# Fitting a minibinder to an EF-Tu/EF1A C-terminal domain protein

How does a helical protein grip a surface where greasy side chains on strands lie beside charged residues and polar loops? Covering a hydrophobic group is usually favorable, but stripping water from a polar one costs energy unless a new partner is supplied. Our target, a translation elongation factor EFTu/EF1A C-terminal domain-containing protein from Gammaproteobacteria, poses this problem.

Target sequence: MTKYEEFTDYHLSAKVFVIETEFGGRKGPIFDDYRGQFLWHIDGETCTDWDARYVFEGGQVAPGESAMCKIVVSNNLIKYSGGNFPEGAQFGIREGSRVVAVGVIESSKVPNA

The binder has 63 residues, with two helices joined by a loop.

Starting sequence: MSPVMRLVRRIFRLIYRLLIGPVEDDDDEDSEEFARLHLIFARFVLRLWRAAERYERRRRRRR

Folding the sequences together gives this model.
């Protein structure tokens, strides 16, 4: 019934937390079909942005809230990672110089290489 | 809002002011330094958020 429940053609299921506006986050909520950059990895020396599309449980997520989301990642990221998106792996969502959300992977439908 | 998340938000505010506050008064919000500090802060947010989620999950299981 909801877009989130009906959306099955995705790569990752994750939980995200949207950073508060007053801590450098977004001014308003993130809405379905969001296209903020998928920051992979968020840890370590090489953190790079990748195109992605997000669909959220509840249709939107406001600053300071967390939600489950379904993510379609880019084919280039899949090749770069070798399809390796393990449960518990951490990522960010970035708009320009600002990390607007953080997340953790719950499951992946992408075959491992 | 859970009491744990309220406390977590207070900590985020304090750390944000310590880490990013000095450069936020600068015109250069898109600077490389600003971006690096934001990334460091985001990593801290992630760690605390996961800890708070773990605590809340345990509390619910008691019931």
């Amino acid at each position: 019934m909801t877009k989130y429940e009906e959306f099955t053609d995705y790569h990752l299921s994750a939980k995200v937390f949207v950073i508060e506006t007053e801590f450098g986050g977004r001014k308003g909520p993130i809405f379905d079909d969001y296209r903020g950059q998928f920051l992979w990895h968020i840890d370590g020396e090489t953190c790079t942005d990748w195109d992605a599309r997000y669909v959220f449980e509840g249709g939107q997520v406001a600053p300071g809230e967390s939600a489950m989301c379904k993510i379609v990642v880019s084919n280039n990221l899949i090749k770069y990672s070798g399809g390796n998106f393990p449960e518990g792996a951490q990522f960010g969502i970035r708009e320009g110089s600002r990390v607007v959300a953080v997340g953790v992977i719950e499951s992946s439908k992408v075959p491992n290489a | 809002m859970s009491p744990v998340m309220r406390l977590v938000r207070r900590i985020f505010r304090l750390i944000y002011r310590l880490l990013i506050g000095p450069v936020e008064d600068d015109d250069d919000e898109d600077s490389e330094e600003f971006a690096r500090l934001h990334l460091i802060f985001a990593r801290f947010v992630l760690r605390l958020w996961r800890a708070a989620e773990r605590y809340e999950r345990r509390r619910r299981r008691r019931r």

All structures and binding effects here are computed rather than measured. Each trial alters the best design so far, called the parent. Residues belong to the binder unless identified as the target's.

## Trial 1

Do H to Q at position 38 and A to V at position 42 cost us any binding?

Result: Yes, predicted binding is weaker, and the parent stays.

On the parent's second helix, H38 rests against target G24 and R98, and A42 against target V99. The variant cannot be placed reliably. Branched valine may crowd a space suited to alanine, but either substitution could be responsible.

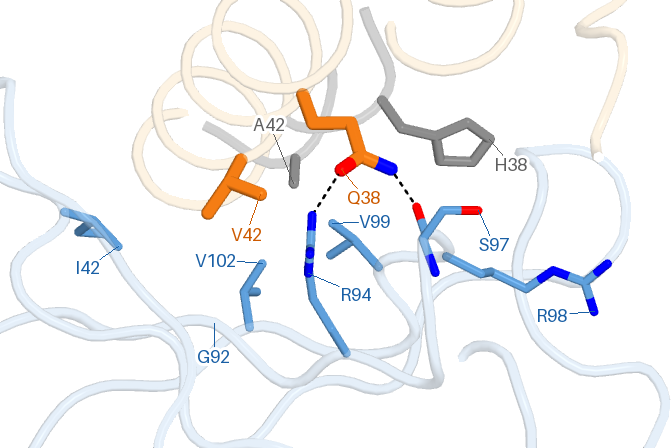
H to Q at position 38 and A to V at position 42 near target R98, V99 and V102, with old side chains gray, new ones orange and target residues blue. These views use one predicted model apiece and draw its polar contacts as dashes; the text goes by what most predictions agree on, which may be fewer bonds.

## Trial 2

What would you expect from H to Y at position 38 with L to Y at position 46?

Result: Expect weaker binding, probably. We keep the parent.

L46 lies against target Q90 and V102. Both substitutions bring a larger aromatic side chain into the interface, so crowding is plausible, although no dependable structure emerges to show it.

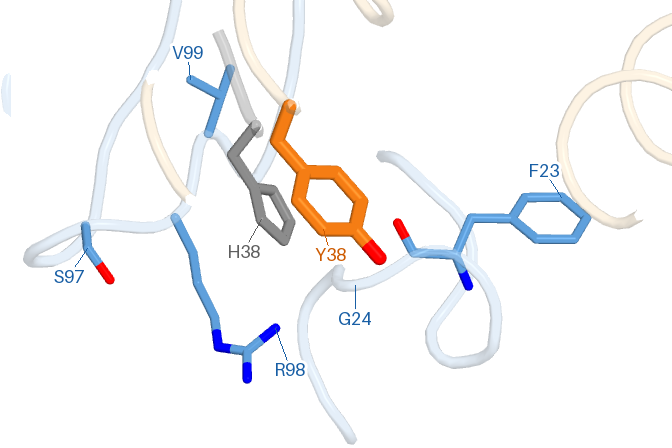
H to Y at position 38, overlaid on the parent's pose, near target G24, R98 and V99.

## Trial 3

May I ask whether Y to I at position 16 and E to R at position 53 loosen the binder's hold?

Result: Yes, the predicted hold is reduced, and neither is kept.

Y16, on the first helix, covers target F23 and G24, while E53 forms a salt bridge with target K15. The variant's placement is uncertain. Removing the ring could cost packing, and arginine could repel the lysine.

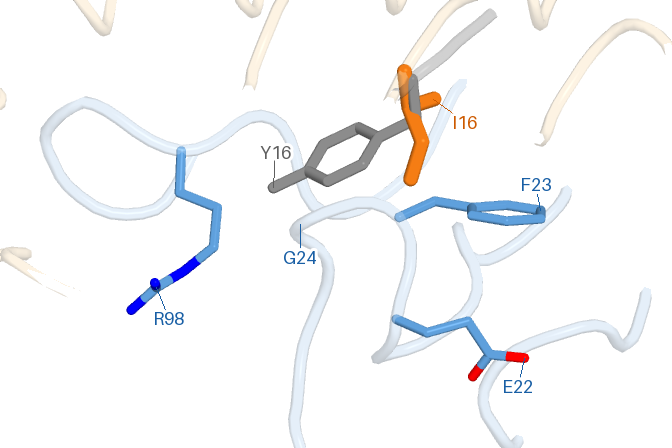
Y to I at position 16, near target F23 and G24.

## Trial 4

Is R to K at position 13 harmful or helpful?

Result: Neither, apparently. Predicted binding is similar, so the parent stays.

R13 pairs with the charge of target E22, whereas lysine leans on target F23. R9 also loses its packing against target E20. This exchange suggests that the salt bridge at position 13 is dispensable.

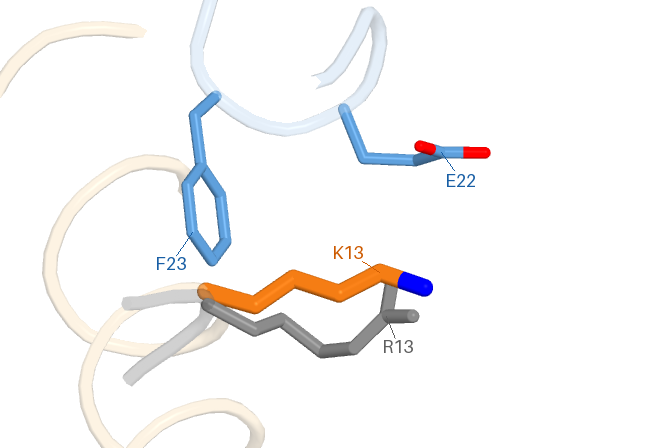
R to K at position 13, near target E22 and F23.

## Trial 5

Following M to F at position 5 and F to G at position 34, how does the binder compare with the parent?

Result: It is predicted to bind comparably, and the parent stays.

Position 5 loses touch with target F17, and position 34 with target S97 and R98. H38 also leaves target G24 and R98, and W49 leaves target V104. The contacts do not explain why these losses cost so little.

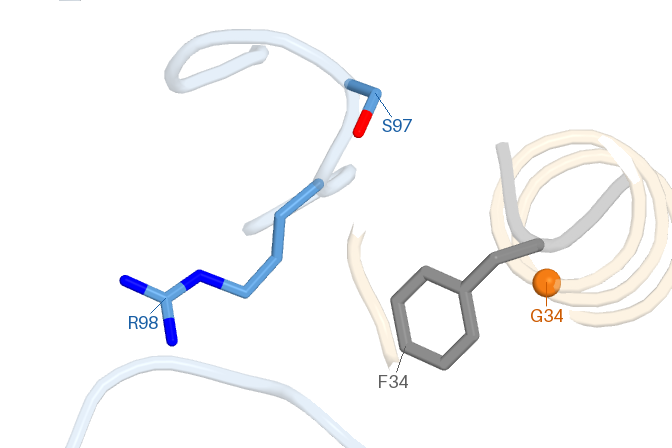
F to G at position 34, near target S97 and R98.

## Trial 6

Which way does affinity move with D to N at position 30 and L to K at position 46?

Result: Sharply downward, in the prediction. Both are dropped.

Loop residue D30 only grazes target S97, while L46 sits against target Q90 and V102. Burying lysine's charge beside a valine seems the likelier problem, but the substitutions come together and yield no trustworthy pose.

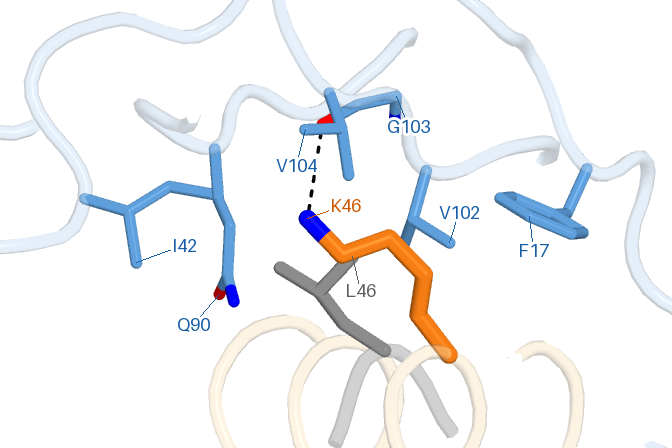
L to K at position 46, near target Q90, V102 and V104.

## Trial 7

Do F to D at position 34 and L to E at position 46 cost us anything?

Result: Yes, much predicted binding is lost. The parent stays.

Carboxylates replace the ring lying on target S97 and R98 and the leucine lying on target Q90 and V102. The bound arrangement is unresolved. Since trial 5 tolerates losing that ring, suspicion falls on charge at position 46, though aspartate may contribute.

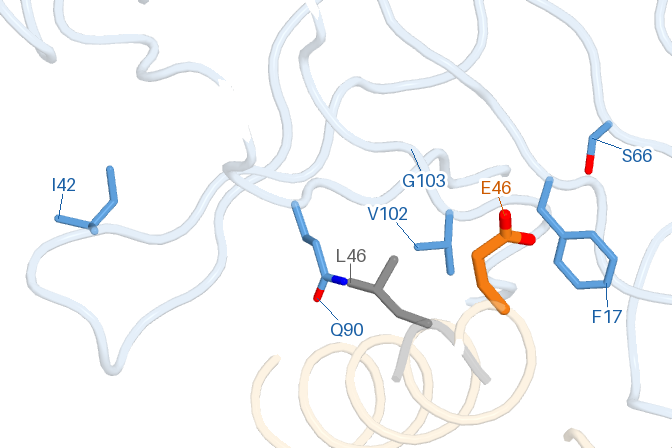
L to E at position 46, near target I42, Q90 and V102.

## Trial 8

What would you expect from V to F at position 45?

Result: Expect weaker binding, most likely. Valine stays.

V45 meets target F17. Two aromatic rings can pack well together, but only given room. The variant finds no convincing placement, which suggests that phenylalanine is too large here.

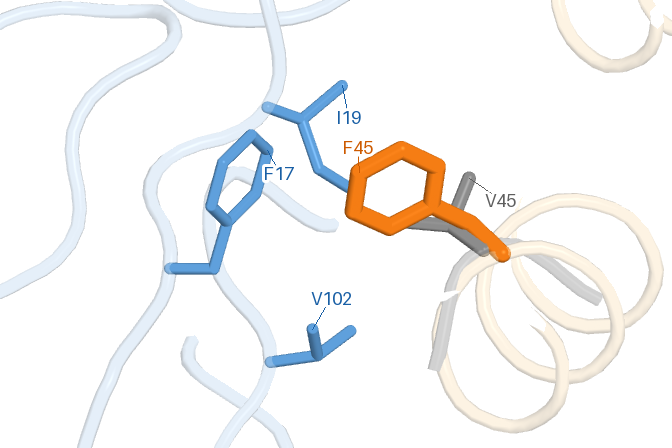
V to F at position 45, near target F17, I19 and V102.

## Trial 9

Do I to V at position 20 and H to N at position 38 reduce the binder's hold?

Result: No, the predicted hold becomes firmer. Both enter the new parent.

Position 20 has no lasting target contact before or after. H38 touches target G24 and R98; asparagine keeps the latter contact and hydrogen-bonds to the backbone of target V99. That bond plausibly explains the gain, though the substitutions are not tested separately. Packing also shifts elsewhere: V45 replaces F41 against target F23, and F12 leaves target F17.

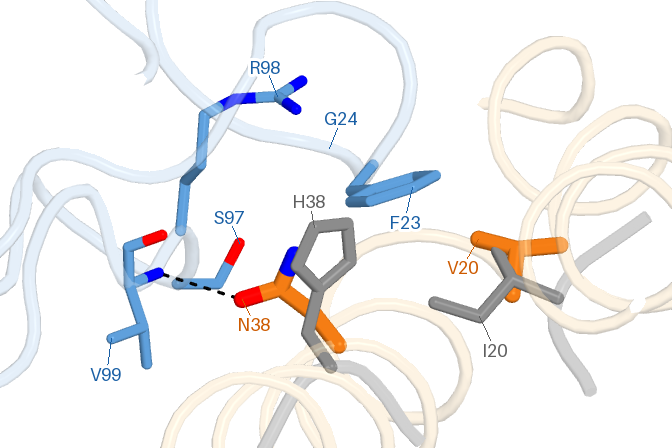
H to N at position 38 and I to V at position 20, with target G24, R98 and V99.

## Trial 10

Is S to M at position 31, together with F to V at position 34, harmful or helpful?

Result: Harmful, according to the prediction. Neither is kept.

In the parent, loop residue S31 brushes target S97, and F34 lies on target S97 and R98. The variant's contacts cannot be read with confidence. Losing the ring is an incomplete explanation, since the glycine variant in trial 5 holds its own.

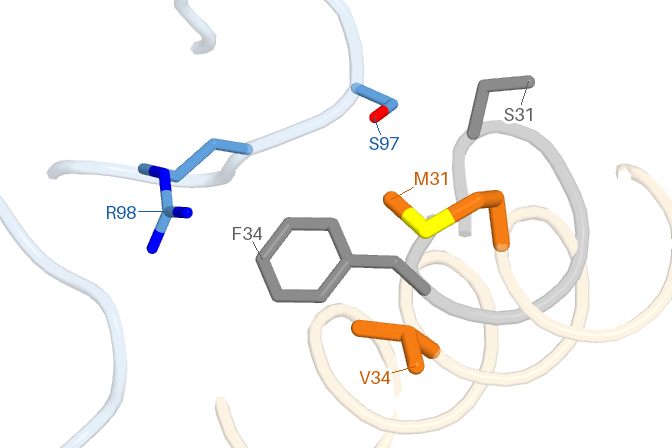
F to V at position 34 and S to M at position 31, near target S97 and R98.

## Trial 11

Following A to S at position 42, how does the binder compare with the parent?

Result: It is predicted to bind worse, so alanine stays.

Both side chains touch target V99, but serine brings a hydroxyl to a hydrophobic spot, where it may shed water without compensation. Elsewhere, a salt bridge between binder E24 and target R98 disappears.

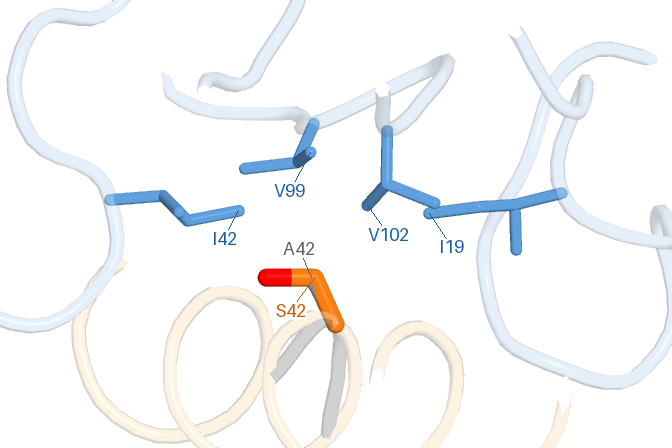
A to S at position 42, near target I19, I42, V99 and V102.

## Trial 12

Which direction does affinity move with L to V at position 46?

Result: Upward, in the prediction. Valine joins the parent.

The shorter side chain still meets target Q90 and V102. Meanwhile, R9 gains packing against target E20 and a hydrogen bond to the backbone of target G64, and F12 regains target F17. Some contacts lapse, including V45 with target F23. A compact hydrophobic residue may let both helices settle more comfortably.

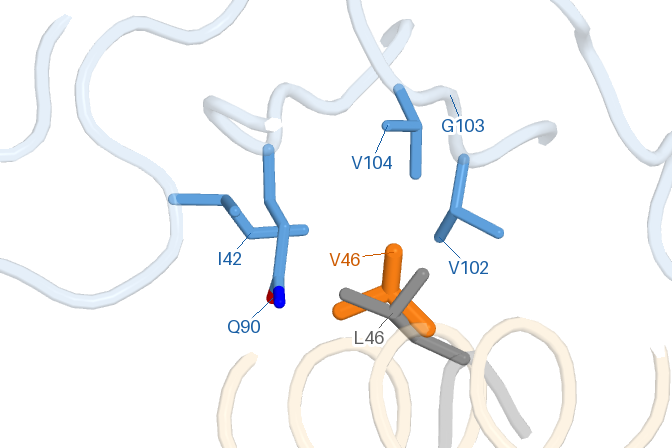
L to V at position 46, near target Q90, V102 and V104.

## Trial 13

Do R to Y at position 9 and R to Q at position 50 cost us any binding?

Result: Yes, the predicted loss is large. The parent stays.

Tyrosine gives up R9's salt bridge with target E20 and backbone bond with target G64. It settles on target F23, which both F12 and Y16 lose, and F12 also leaves target F17. Glutamine, like R50, still engages target G88, Q90 and V104. Disruption along the first helix therefore seems the likelier cause.

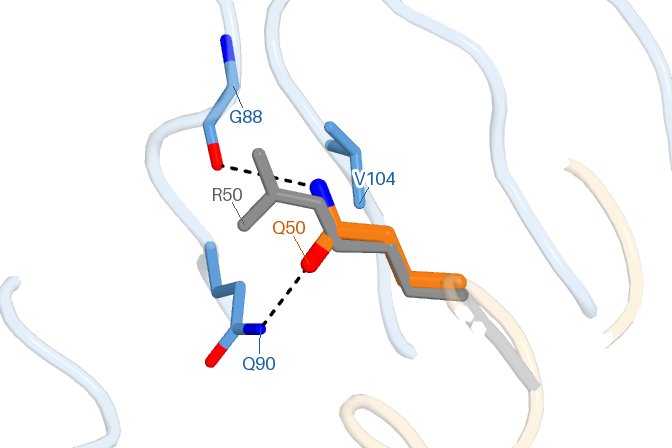
R to Q at position 50, near target G88, Q90 and V104.

## Trial 14

What would you expect from N to R at position 38 with R to A at position 59?

Result: Expect much weaker binding. Neither is carried forward.

N38 bonds to the backbone of target V99, whereas R59 has no persistent target partner. Without a credible pose, we can only infer that the long arginine forfeits that bond and brings positive charge too near target R98.

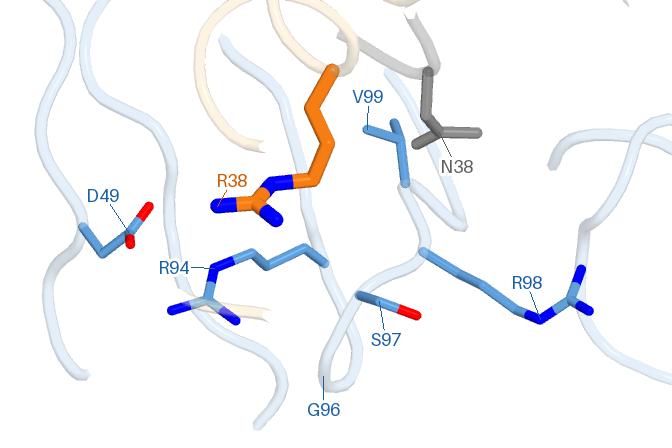
N to R at position 38, near target R94, R98 and V99.

## Trial 15

May I ask whether F to R at position 12 and R to V at position 50 weaken the hold?

Result: No, the modelled hold is firmer. Both enter the parent.

Arginine preserves F12's packing against target F17 and F23 and adds a salt bridge with target E20. Its hydrocarbon stem and charged tip seem suited to this mixed surface. V50 keeps target V104 but gives up target G88 and Q90. R9 and R13 trade polar contacts for packing against target F23. Either substitution, or both, could supply the gain.

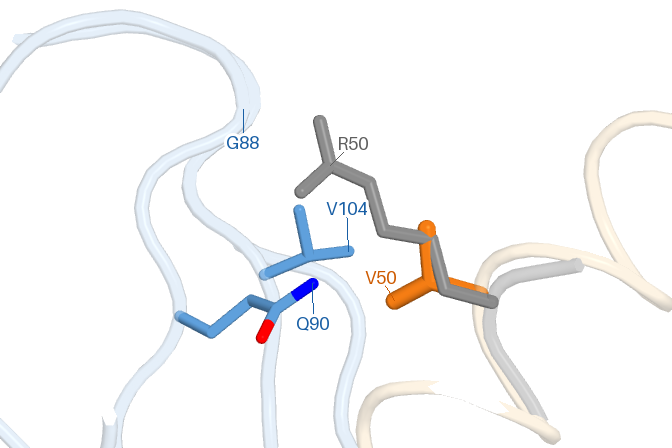
R to V at position 50, near target G88, Q90 and V104.

## Trial 16

Is W to M at position 49, together with V to F at position 50, harmful or helpful?

Result: Very harmful, by the computed outcome. The parent stays.

W49 spreads across target K15, V16, F17, G103 and V104; methionine reaches only target K15 and F17. Position 50 touches target V104 either way, while V45 loses target V102. Losing tryptophan's broad ring is the natural suspect, although phenylalanine's bulk may also matter.

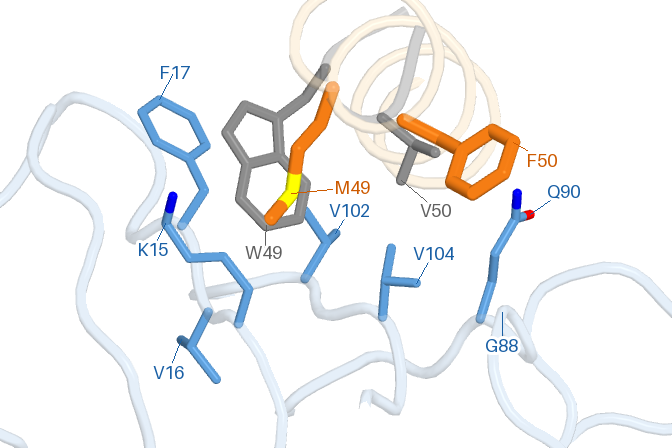
W to M at position 49 and V to F at position 50, near target K15, V16, F17 and V104.

## Trial 17

Following R to N at position 43 and R to I at position 54, how does the binder compare?

Result: It is predicted to bind much like the parent, which stays.

R43 hydrogen-bonds to the backbone of target I42 and G44. Asparagine bonds to the backbone of target I42 and D43 instead, and keeps the packing against target I42. Position 54 loses only a glancing contact with target G88. This target loop apparently accepts either hydrogen-bonding side chain.

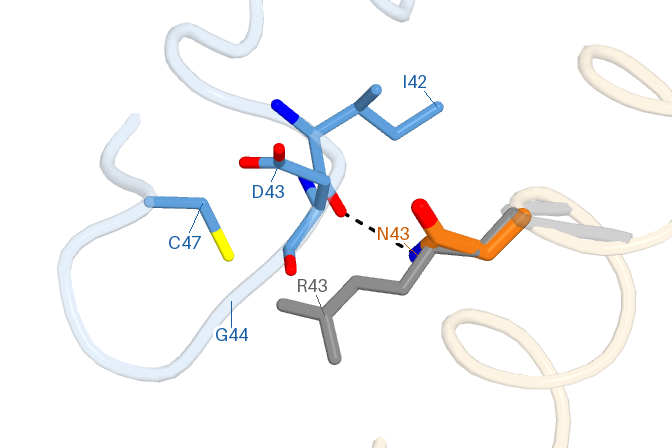
R to N at position 43, near target I42, D43 and G44.

## Trial 18

Which way does affinity move with R to N at position 12 and A to I at position 42?

Result: Predicted affinity falls steeply. Both are dropped.

Asparagine retains target F23 but loses target F17 and the salt bridge with target E20. Isoleucine reaches target I19 as well as V99, yet F34 leaves target S97 and R98, and Y16 leaves target G24. The larger residue may wedge the surfaces apart, though we cannot separate that from the loss of R12.

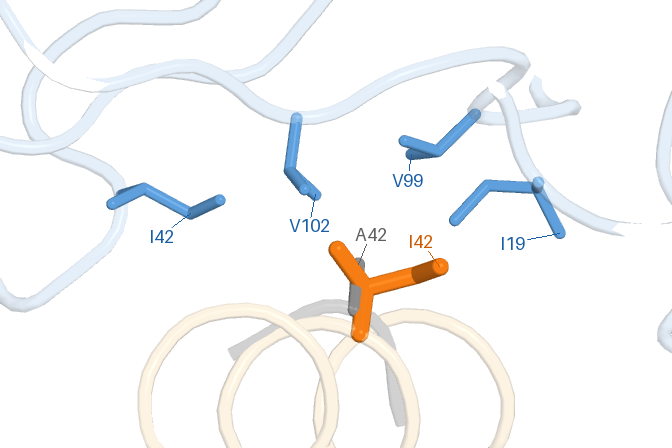
A to I at position 42, near target I19, V99 and V102.

## Trial 19

Do I to L at position 15 and F to Y at position 34 cost us anything?

Result: No, predicted binding improves, and both are kept.

Neither residue at position 15 stays in contact with the target. F34 touches target S97 and R98, while tyrosine keeps only target S97. The contacts do not explain the gain, although leucine's greater preference for helices could contribute.

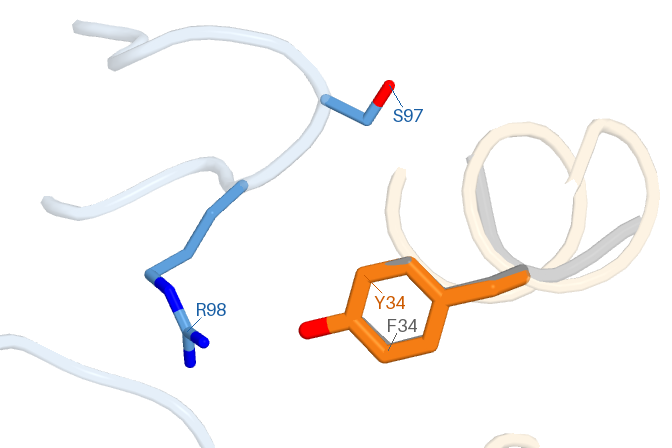
F to Y at position 34, near target S97 and R98.

## What does this target want from a binder?

The best design comes from trial 19 and is predicted to bind far better than the start. It carries the new residues R12, L15, V20, Y34, N38, V46 and V50.

Final sequence: MSPVMRLVRRIRRLLYRLLVGPVEDDDDEDSEEYARLNLIFARFVVRLWVAAERYERRRRRRR

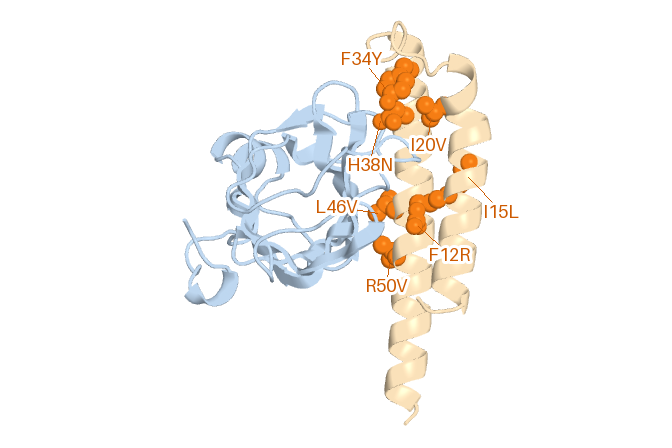
The final complex, with the target pale blue, the binder pale orange and side chains that differ from the start as orange spheres.

The predictions favor compact hydrophobic side chains where the second helix crosses the target's strands: A42 on target V99, V45 on target F17 and V102, V46 on target Q90 and V102, and V50 on target V104. Beside them, W49 supplies a broad aromatic face, and acidic E53 pairs with target K15.

Around this core, the favored designs offer hydrogen bonds to the target's backbone, from a short amide at position 38 and from arginine or asparagine at position 43. On the first helix, R9, R12, R13 and Y16 gather around target F23, with R12 also pairing with target E20. The preference at position 34 is less clear.

The predictions argue against a hydroxyl at position 42 and a large ring at 45. More tentatively, because the evidence comes from paired substitutions, they discourage extra bulk at 38, 42 and 46, either charge at 46, tyrosine at 9, and giving up the tryptophan at 49.